Reading a nanobody interface with a PqqD family protein

The target is a PqqD family protein from Marinomonas mediterranea, possibly one domain of a longer chain. Its binding site combines a strand, the faces of neighbouring helices and nearby loops. The binder is a nanobody of 119 residues, with three variable loops called CDR1, CDR2 and CDR3.

Target sequence: MNKVEKIDSSDRWIRCEGVLESELNDQLILMDIEKGFYFGLSGVSKVIWDCLESPSSIYDICSRMTTIYDVDHVKCENDVERFIKSLANRKLIREER

Starting binder sequence: QVQLAETGGGLVQPGGARTLSCAASESISSLSPLGWYRQAPGKPRELVAEIILEDFIGYGDSLKGRFTISRDNAANTVNLQMNNLAPEDTALYYCNAEIWIRGSFVDYWGQGTQVTVSS

This is the structural model for those sequences.
Amino acid sequence: MNKVEKIDSSDRWIRCEGVLESELNDQLILMDIEKGFYFGLSGVSKVIWDCLESPSSIYDICSRMTTIYDVDHVKCENDVERFIKSLANRKLIREER
Amino acid sequence: QVQLAETGGGLVQPGGARTLSCAASESISSLSPLGWYRQAPGKPRELVAEIILEDFIGYGDSLKGRFTISRDNAANTVNLQMNNLAPEDTALYYCNAEIWIRGSFVDYWGQGTQVTVSS
């Protein structure tokens, strides 16, 4: 608990096991049966989630994002970092070393 | 720093509906994640609903689709629509915002608003 964990843009992230996926009405539904939550994703969030099927860094994700969307790379990295931290805090993804 | 104020609580009959609102001291368009949590007496606080991103929204599955979270940018509120309320929904409901500061989230909480469903 006292060890500092840092999110570095080169660290790689991957989806946690135990998260079930289903498509419904053009939306991806994620279910965490163990924790009793479900989420709906579409648009940008779904693109990021798709990247995380394989170990991906924030740099990797932003490289894909900037080919799909007209966004500034630096802003993309900050936004993706925020999103990755949110997913990690919710145990939807984990660090892969 | 960020102040959050919940309104809309009160006494409700079973099967009733109620909308909770959370007003923020800063623009909610820059706040995400935004969420509603609840705590019944003697029980741990639990997530009800949250907006992680505009297109990434989560709910507790025990709510059986009865609750909807939304952001109202014009009113600068995050709202929780609750339908078909039952006694088990009686709780103190809290608004939460996470603020991204220097690579970390900092949590802010409101004081809570009580919803009581008569049995």

Numbering runs sequentially along each chain and follows no antibody scheme. Every structure and every change in binding described here is a prediction, and none is a measurement.

At the start, the binder's CDR2 pairs its backbone with the target's G36 to S42 stretch, while CDR3 lies against the target's helix around R82 and K85. Replacements are always in the binder, and the residues they touch belong to the target. Each trial is compared with the best design so far.

Trial 1 is F56M + I57T, both in CDR2. F56 touches the target's L30, F39, L41, S45, F83, L87 and L92, and I57 shares a backbone hydrogen bond with G40. The predicted effect is positive, and both replacements are carried forward. M56 keeps F39, L41, F83 and L87, and T57 preserves the backbone bond. Flexible methionine may fit this hydrophobic patch more comfortably than a rigid ring, though threonine could also be responsible.

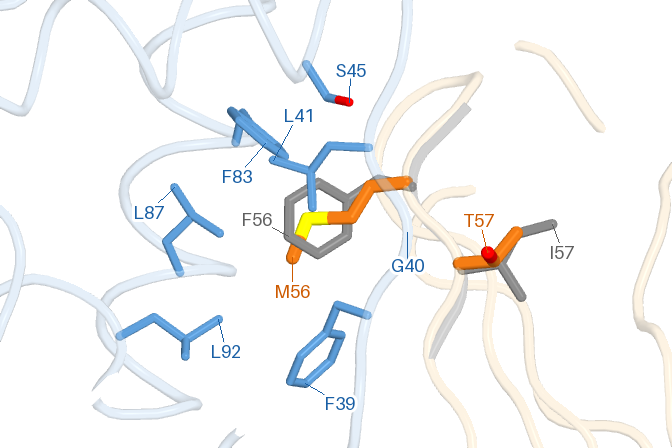
F56M + I57T near the target's F39, G40, L41 and F83, with old side chains gray, new ones orange and target residues blue. These views use one predicted model apiece and draw its polar contacts as dashes; the text goes by what most predictions agree on, which may be fewer bonds.

Trial 2 makes L53I + G58A in CDR2. L53 rests against the target's V44 and F83, while G58 only grazes Y38 and F39. The pair is predicted to weaken binding. I53 trades V44 for S45, A58 meets F39, and the binder's I52 loses F83. The added methyl at 58 may crowd the paired strands, or isoleucine may fit less well at 53.

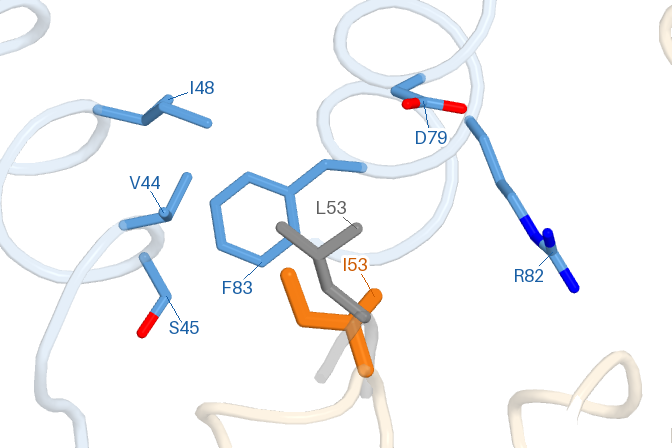
L53I beside the target's V44, S45 and F83.

Trial 3 combines T57G + G103Y. Both old residues use backbone hydrogen bonds, T57 to the target's G40 and G103, in CDR3, to K85. Here the predicted effect is strongly negative. The binder adopts a different pose, with Y103 against V44, Y69 and V71 and the G40 bond gone. Glycine may loosen the CDR2 strand, and tyrosine may be too bulky for the original arrangement.

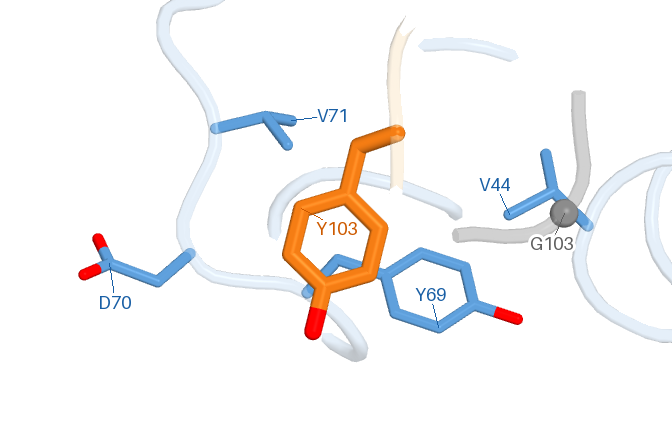
G103Y in an overlay, with the target's V44, Y69 and V71.

Trial 4 is L31K + R102D. L31, in CDR1, brushes the target's R82, and R102, in CDR3, has no lasting contact. This is predicted to strengthen binding, so both join the best design so far. K31 lies against D79 and R82 and forms a salt bridge with D79. D102 has no steady partner either, but removing a positive charge near a helix bearing R82 and K85 might help from a distance.

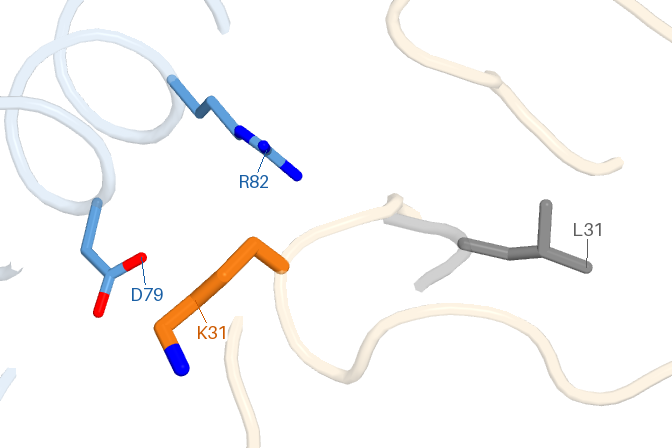
L31K in an overlay, with the target's D79 and R82.

In trial 5, M56L + G58S alters the methionine lying among the target's F39, L41, F83 and L87 and the glycine skimming F37 to F39. The predicted effect is negative and large. No reliable pose emerges, so contacts cannot explain it. Branched leucine might fit the patch poorly, or position 58 might lack room for a side chain.

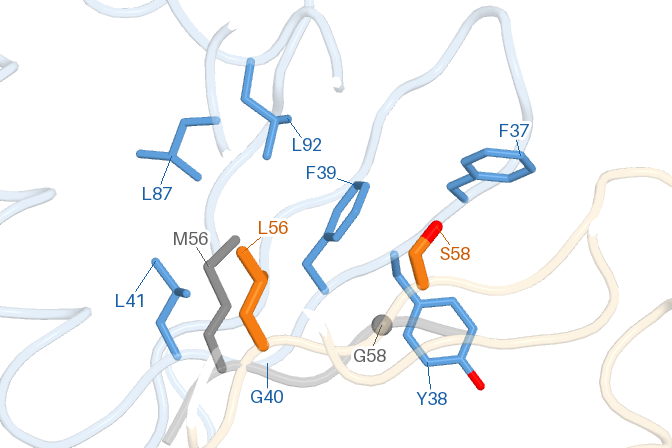
M56L + G58S near the target's F37, Y38, F39, L41 and L87.

Trial 6, K31A + G58D, replaces the lysine paired with the target's D79 and the same glycine beside F37 to F39. It is predicted to weaken binding greatly, and the binder cannot be placed with confidence. Alanine cannot form the salt bridge. Also, alanine, serine and aspartate at 58 have each accompanied a loss, suggesting a need for glycine, although none is tested alone.

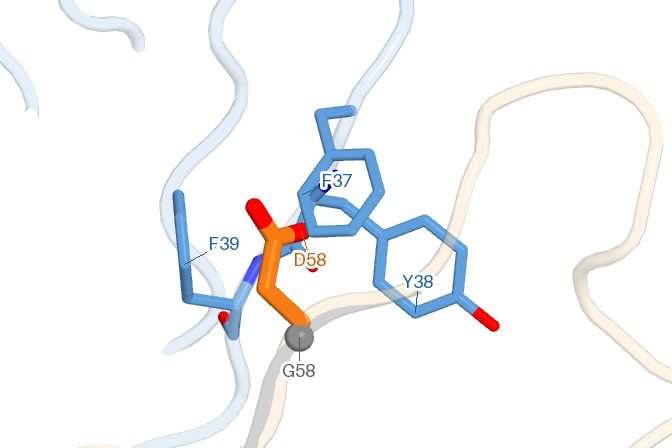
G58D in an overlay, with the target's F37, Y38 and F39.

Trial 7 brings L53T + W100Y. L53 now contacts the target's V44, S45 and F83, and W100, in CDR3, lies across E81, R82 and K85. The predicted effect is positive, and both replacements are kept. T53 hydrogen bonds to S45 while retaining F83. Y100 stays against R82 and K85 and hydrogen bonds to E81 and K85. Each hydroxyl plausibly suits these partly polar surroundings. The binder's E98 and S104 also gain contacts with the target's K3 to E5 loop, while K31 now has little contact with D79.

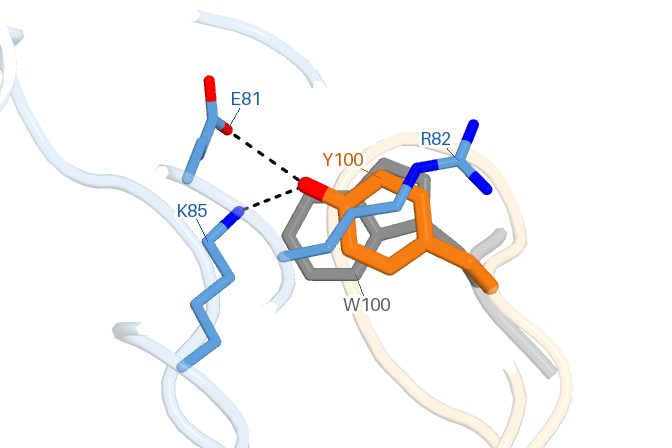
W100Y beside the target's E81, R82 and K85.

Trial 8 is E50Q + Y100A. E50, in CDR2, forms a salt bridge with the target's R90, and Y100 engages E81, R82 and K85. Binding is predicted to weaken. Q50 retains a hydrogen bond to R90 without the charge pairing, and A100 scarcely reaches R82. Either loss could account for the result.

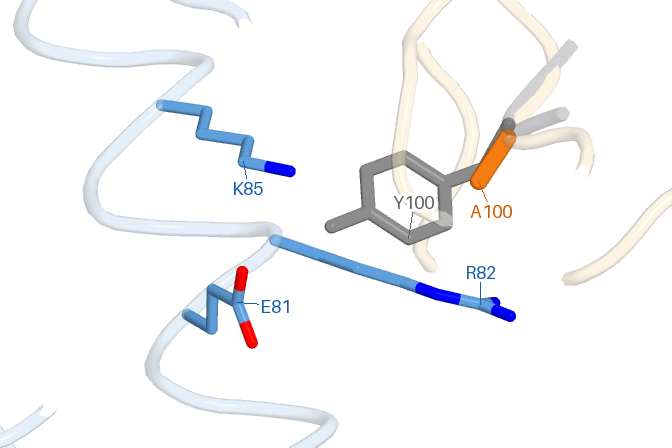
Y100A beside the target's E81, R82 and K85.

Trial 9 tests Y59E + S104A. Y59, in CDR2, meets the target's Y38 through both ring and backbone, while S104, in CDR3, bonds to the backbone of V4 and touches E5. The predicted effect is neutral, and the best design so far stands. E59 keeps the backbone bond and A104 still touches E5, so the ring and the hydroxyl both seem dispensable.

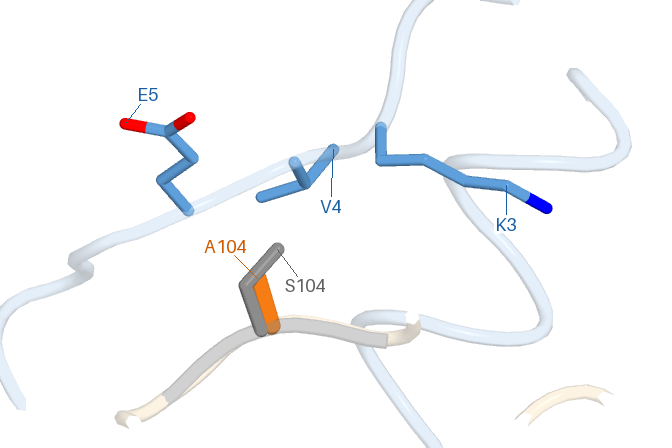
S104A near the target's K3, V4 and E5.

Trial 10 pairs K31R + G103S. K31 is marginally in contact with the target's D79, and the backbone of G103 bonds to K85. Predicted binding is essentially unchanged. R31 makes a salt bridge with D79 but approaches the positive K75 and R82, so attraction and repulsion may cancel. S103 keeps the backbone bond, suggesting that a small side chain fits.

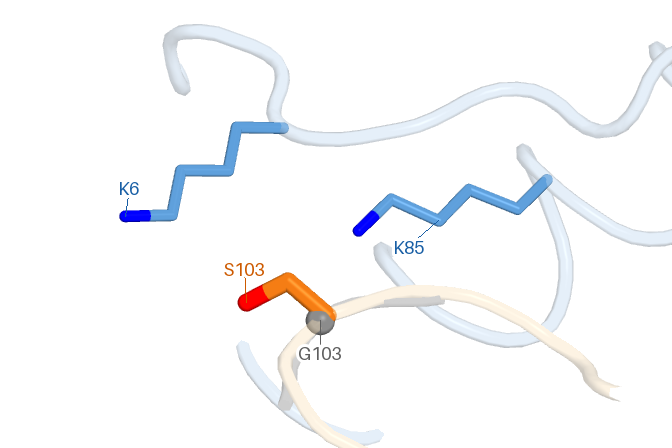
G103S near the target's K6 and K85.

Trial 11 is Y59L + S104I, changing the tyrosine against the target's Y38 and the serine at V4 and E5. The predicted effect is negligible. L59 maintains the backbone pairing, and I104 gives up the V4 bond while touching K3 and E5. Position 59 appears to contribute mainly through its backbone.

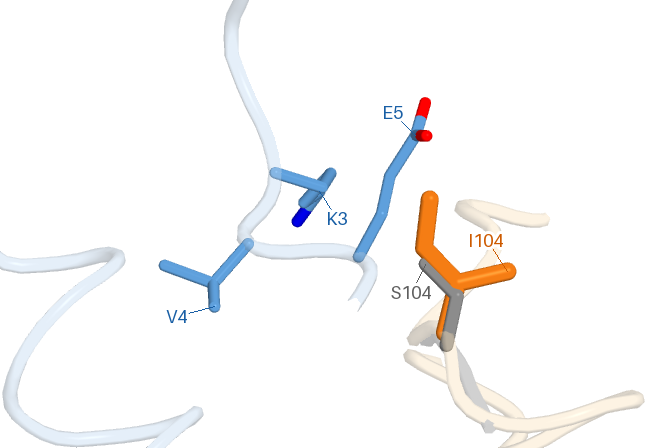
S104I near the target's K3, V4 and E5.

Trial 12 introduces T57D + E98L. T57 pairs with the target's G40, and E98, in CDR3, forms salt bridges with K3 and R90. The combination is predicted to weaken binding severely, and no dependable pose is found. Leucine cannot pair with those positive charges, and aspartate generally favors strands less than threonine does, so either could be the cause.

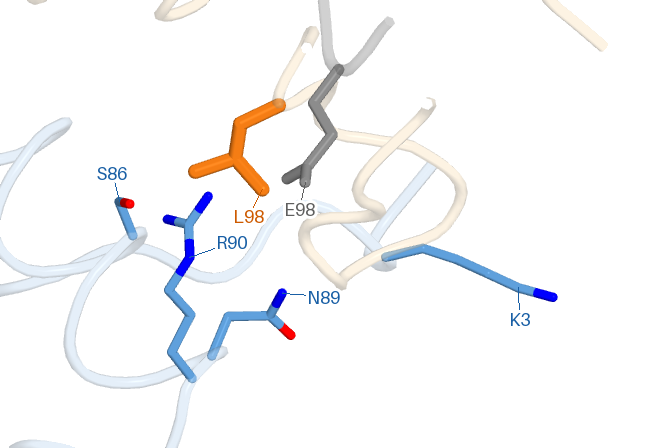
E98L near the target's K3, S86, N89 and R90.

Trial 13, E50Y + T57S, changes one partner of the target's R90 and the partner of G40. A strongly negative effect is predicted. Y50 touches R90 without a salt bridge, S57 keeps its backbone bond, and CDR3 loses bonds to K3, V4 and K85. The missing charge is a likely cause, though serine also lacks the branching that helps threonine stabilize a strand.

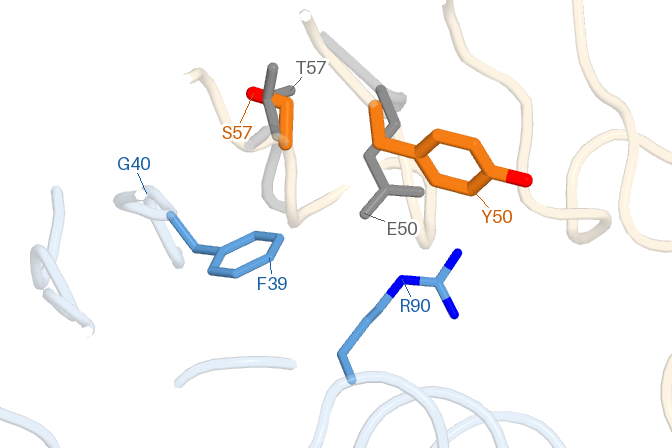
E50Y + T57S near the target's F39, G40 and R90.

Trial 14 makes K31R + D55P. K31 grazes the target's D79, while D55, in CDR2, touches S42 and G43 and bonds to the backbones of S42 and V44. The predicted effect is negative. R31 again pairs with D79 near like charges. P55 merely touches S42, and the binder's T53 loses its bond to S45. Since K31R is tolerated in trial 10, suspicion falls on proline, which has neither a backbone NH nor a carboxylate.

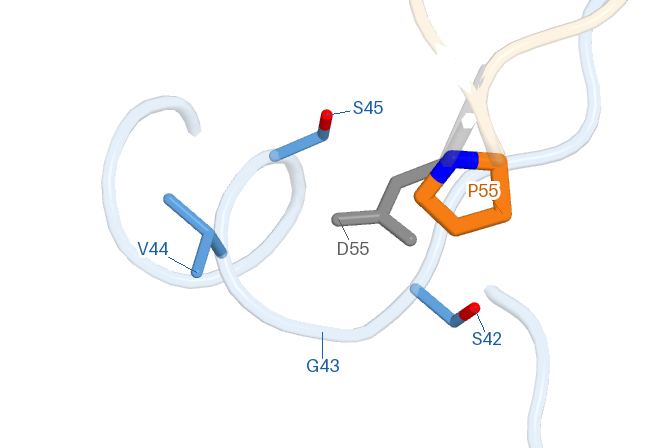
D55P beside the target's S42, G43, V44 and S45.

Trial 15 is Y100I + S104T. Y100 engages the target's E81, R82 and K85, and S104 meets V4 and E5. These replacements are predicted to weaken binding. I100 retains only R82, and T104 has no persistent contact. Because 104 accepts alanine and isoleucine, losing the tyrosine is the likelier explanation.

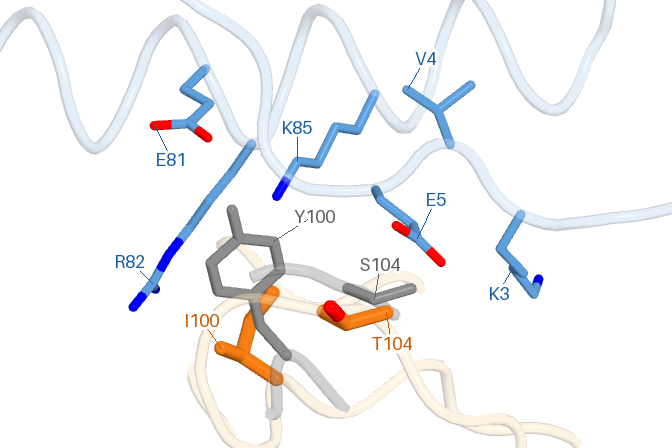
Y100I + S104T near the target's V4, E5, E81, R82 and K85.

Trial 16 joins S104K + F105Y in CDR3. S104 contacts the target's V4 and E5, and F105 rests on R82, K85 and S86. Predicted binding stays about level. K104 forms a salt bridge with E5, and Y105 adds hydrogen bonds to S86 and the backbone of R82. New polar contacts may only repay the cost of displacing water.

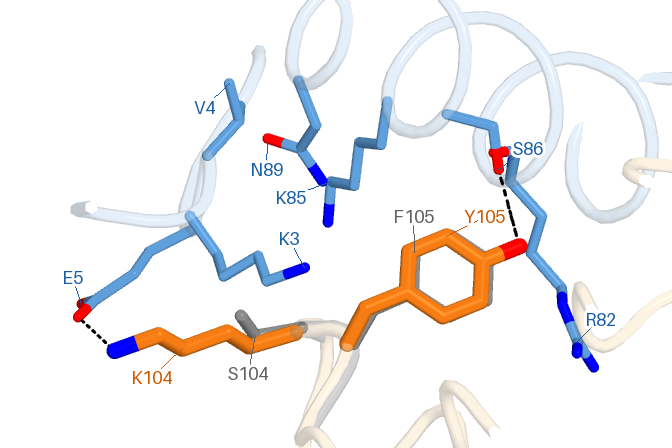
S104K + F105Y near the target's K3, E5, R82, K85 and S86.

Trial 17 is D55E + D107W. D55 sits against the target's S42 to V44, and D107, in CDR3, forms a salt bridge with K3. The effect on binding is predicted to be negative. E55 keeps its bonds and adds one to S45. W107 touches M1 in place of K3, and the binder's E98 and S104 also release the K3 to E5 loop, which points toward the lost charge at 107.

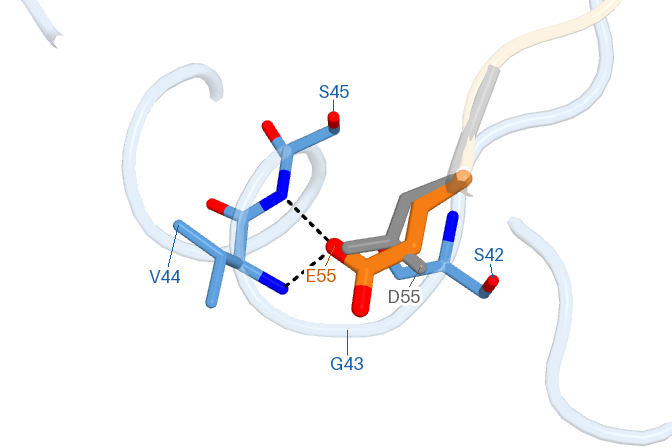
D55E beside the target's S42, G43, V44 and S45.

The best design overall comes from trial 7 and carries L31K + L53T + F56M + I57T + W100Y + R102D. It has a confidently modelled interface and is predicted to bind far better than the start.

Final binder sequence: QVQLAETGGGLVQPGGARTLSCAASESISSKSPLGWYRQAPGKPRELVAEIITEDMTGYGDSLKGRFTISRDNAANTVNLQMNNLAPEDTALYYCNAEIYIDGSFVDYWGQGTQVTVSS

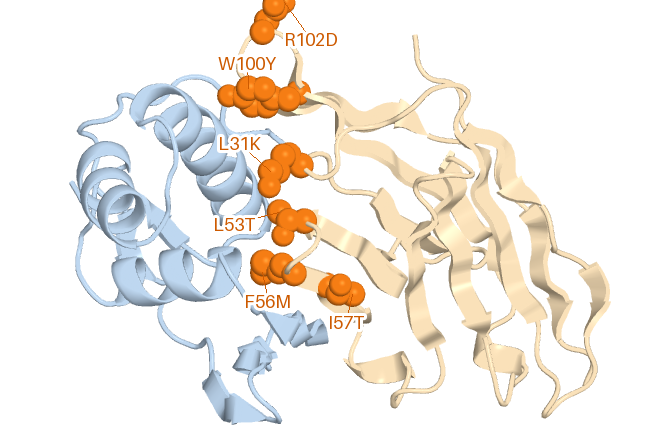
The final complex, with the target pale blue, the binder pale orange and side chains that differ from the start shown as orange spheres.

Because every trial changes two residues, preferences at single positions remain inferences. The predictions favor a CDR2 that pairs with the target's strand through the backbones of binder positions 55, 57, 59 and 61, with aspartate at 55, threonine at 57 and glycine at 58. They favor methionine at binder position 56 for the target's F39, L41, F83 and L87, and threonine at 53 for S45 and F83.

They also favor acidic side chains at binder positions 50, 98 and 107, facing the target's R90 and K3, and aromatic rings at 100 and 105 along the R82 and K85 helix, with tyrosine at 100. Lysine or arginine suits binder position 31, while 59 and 104 tolerate variety. The changes they suggest avoiding are removing those acids or the ring at 100, proline at 55, an unbranched or charged residue at 57, any side chain at 58 and a bulky one at 103.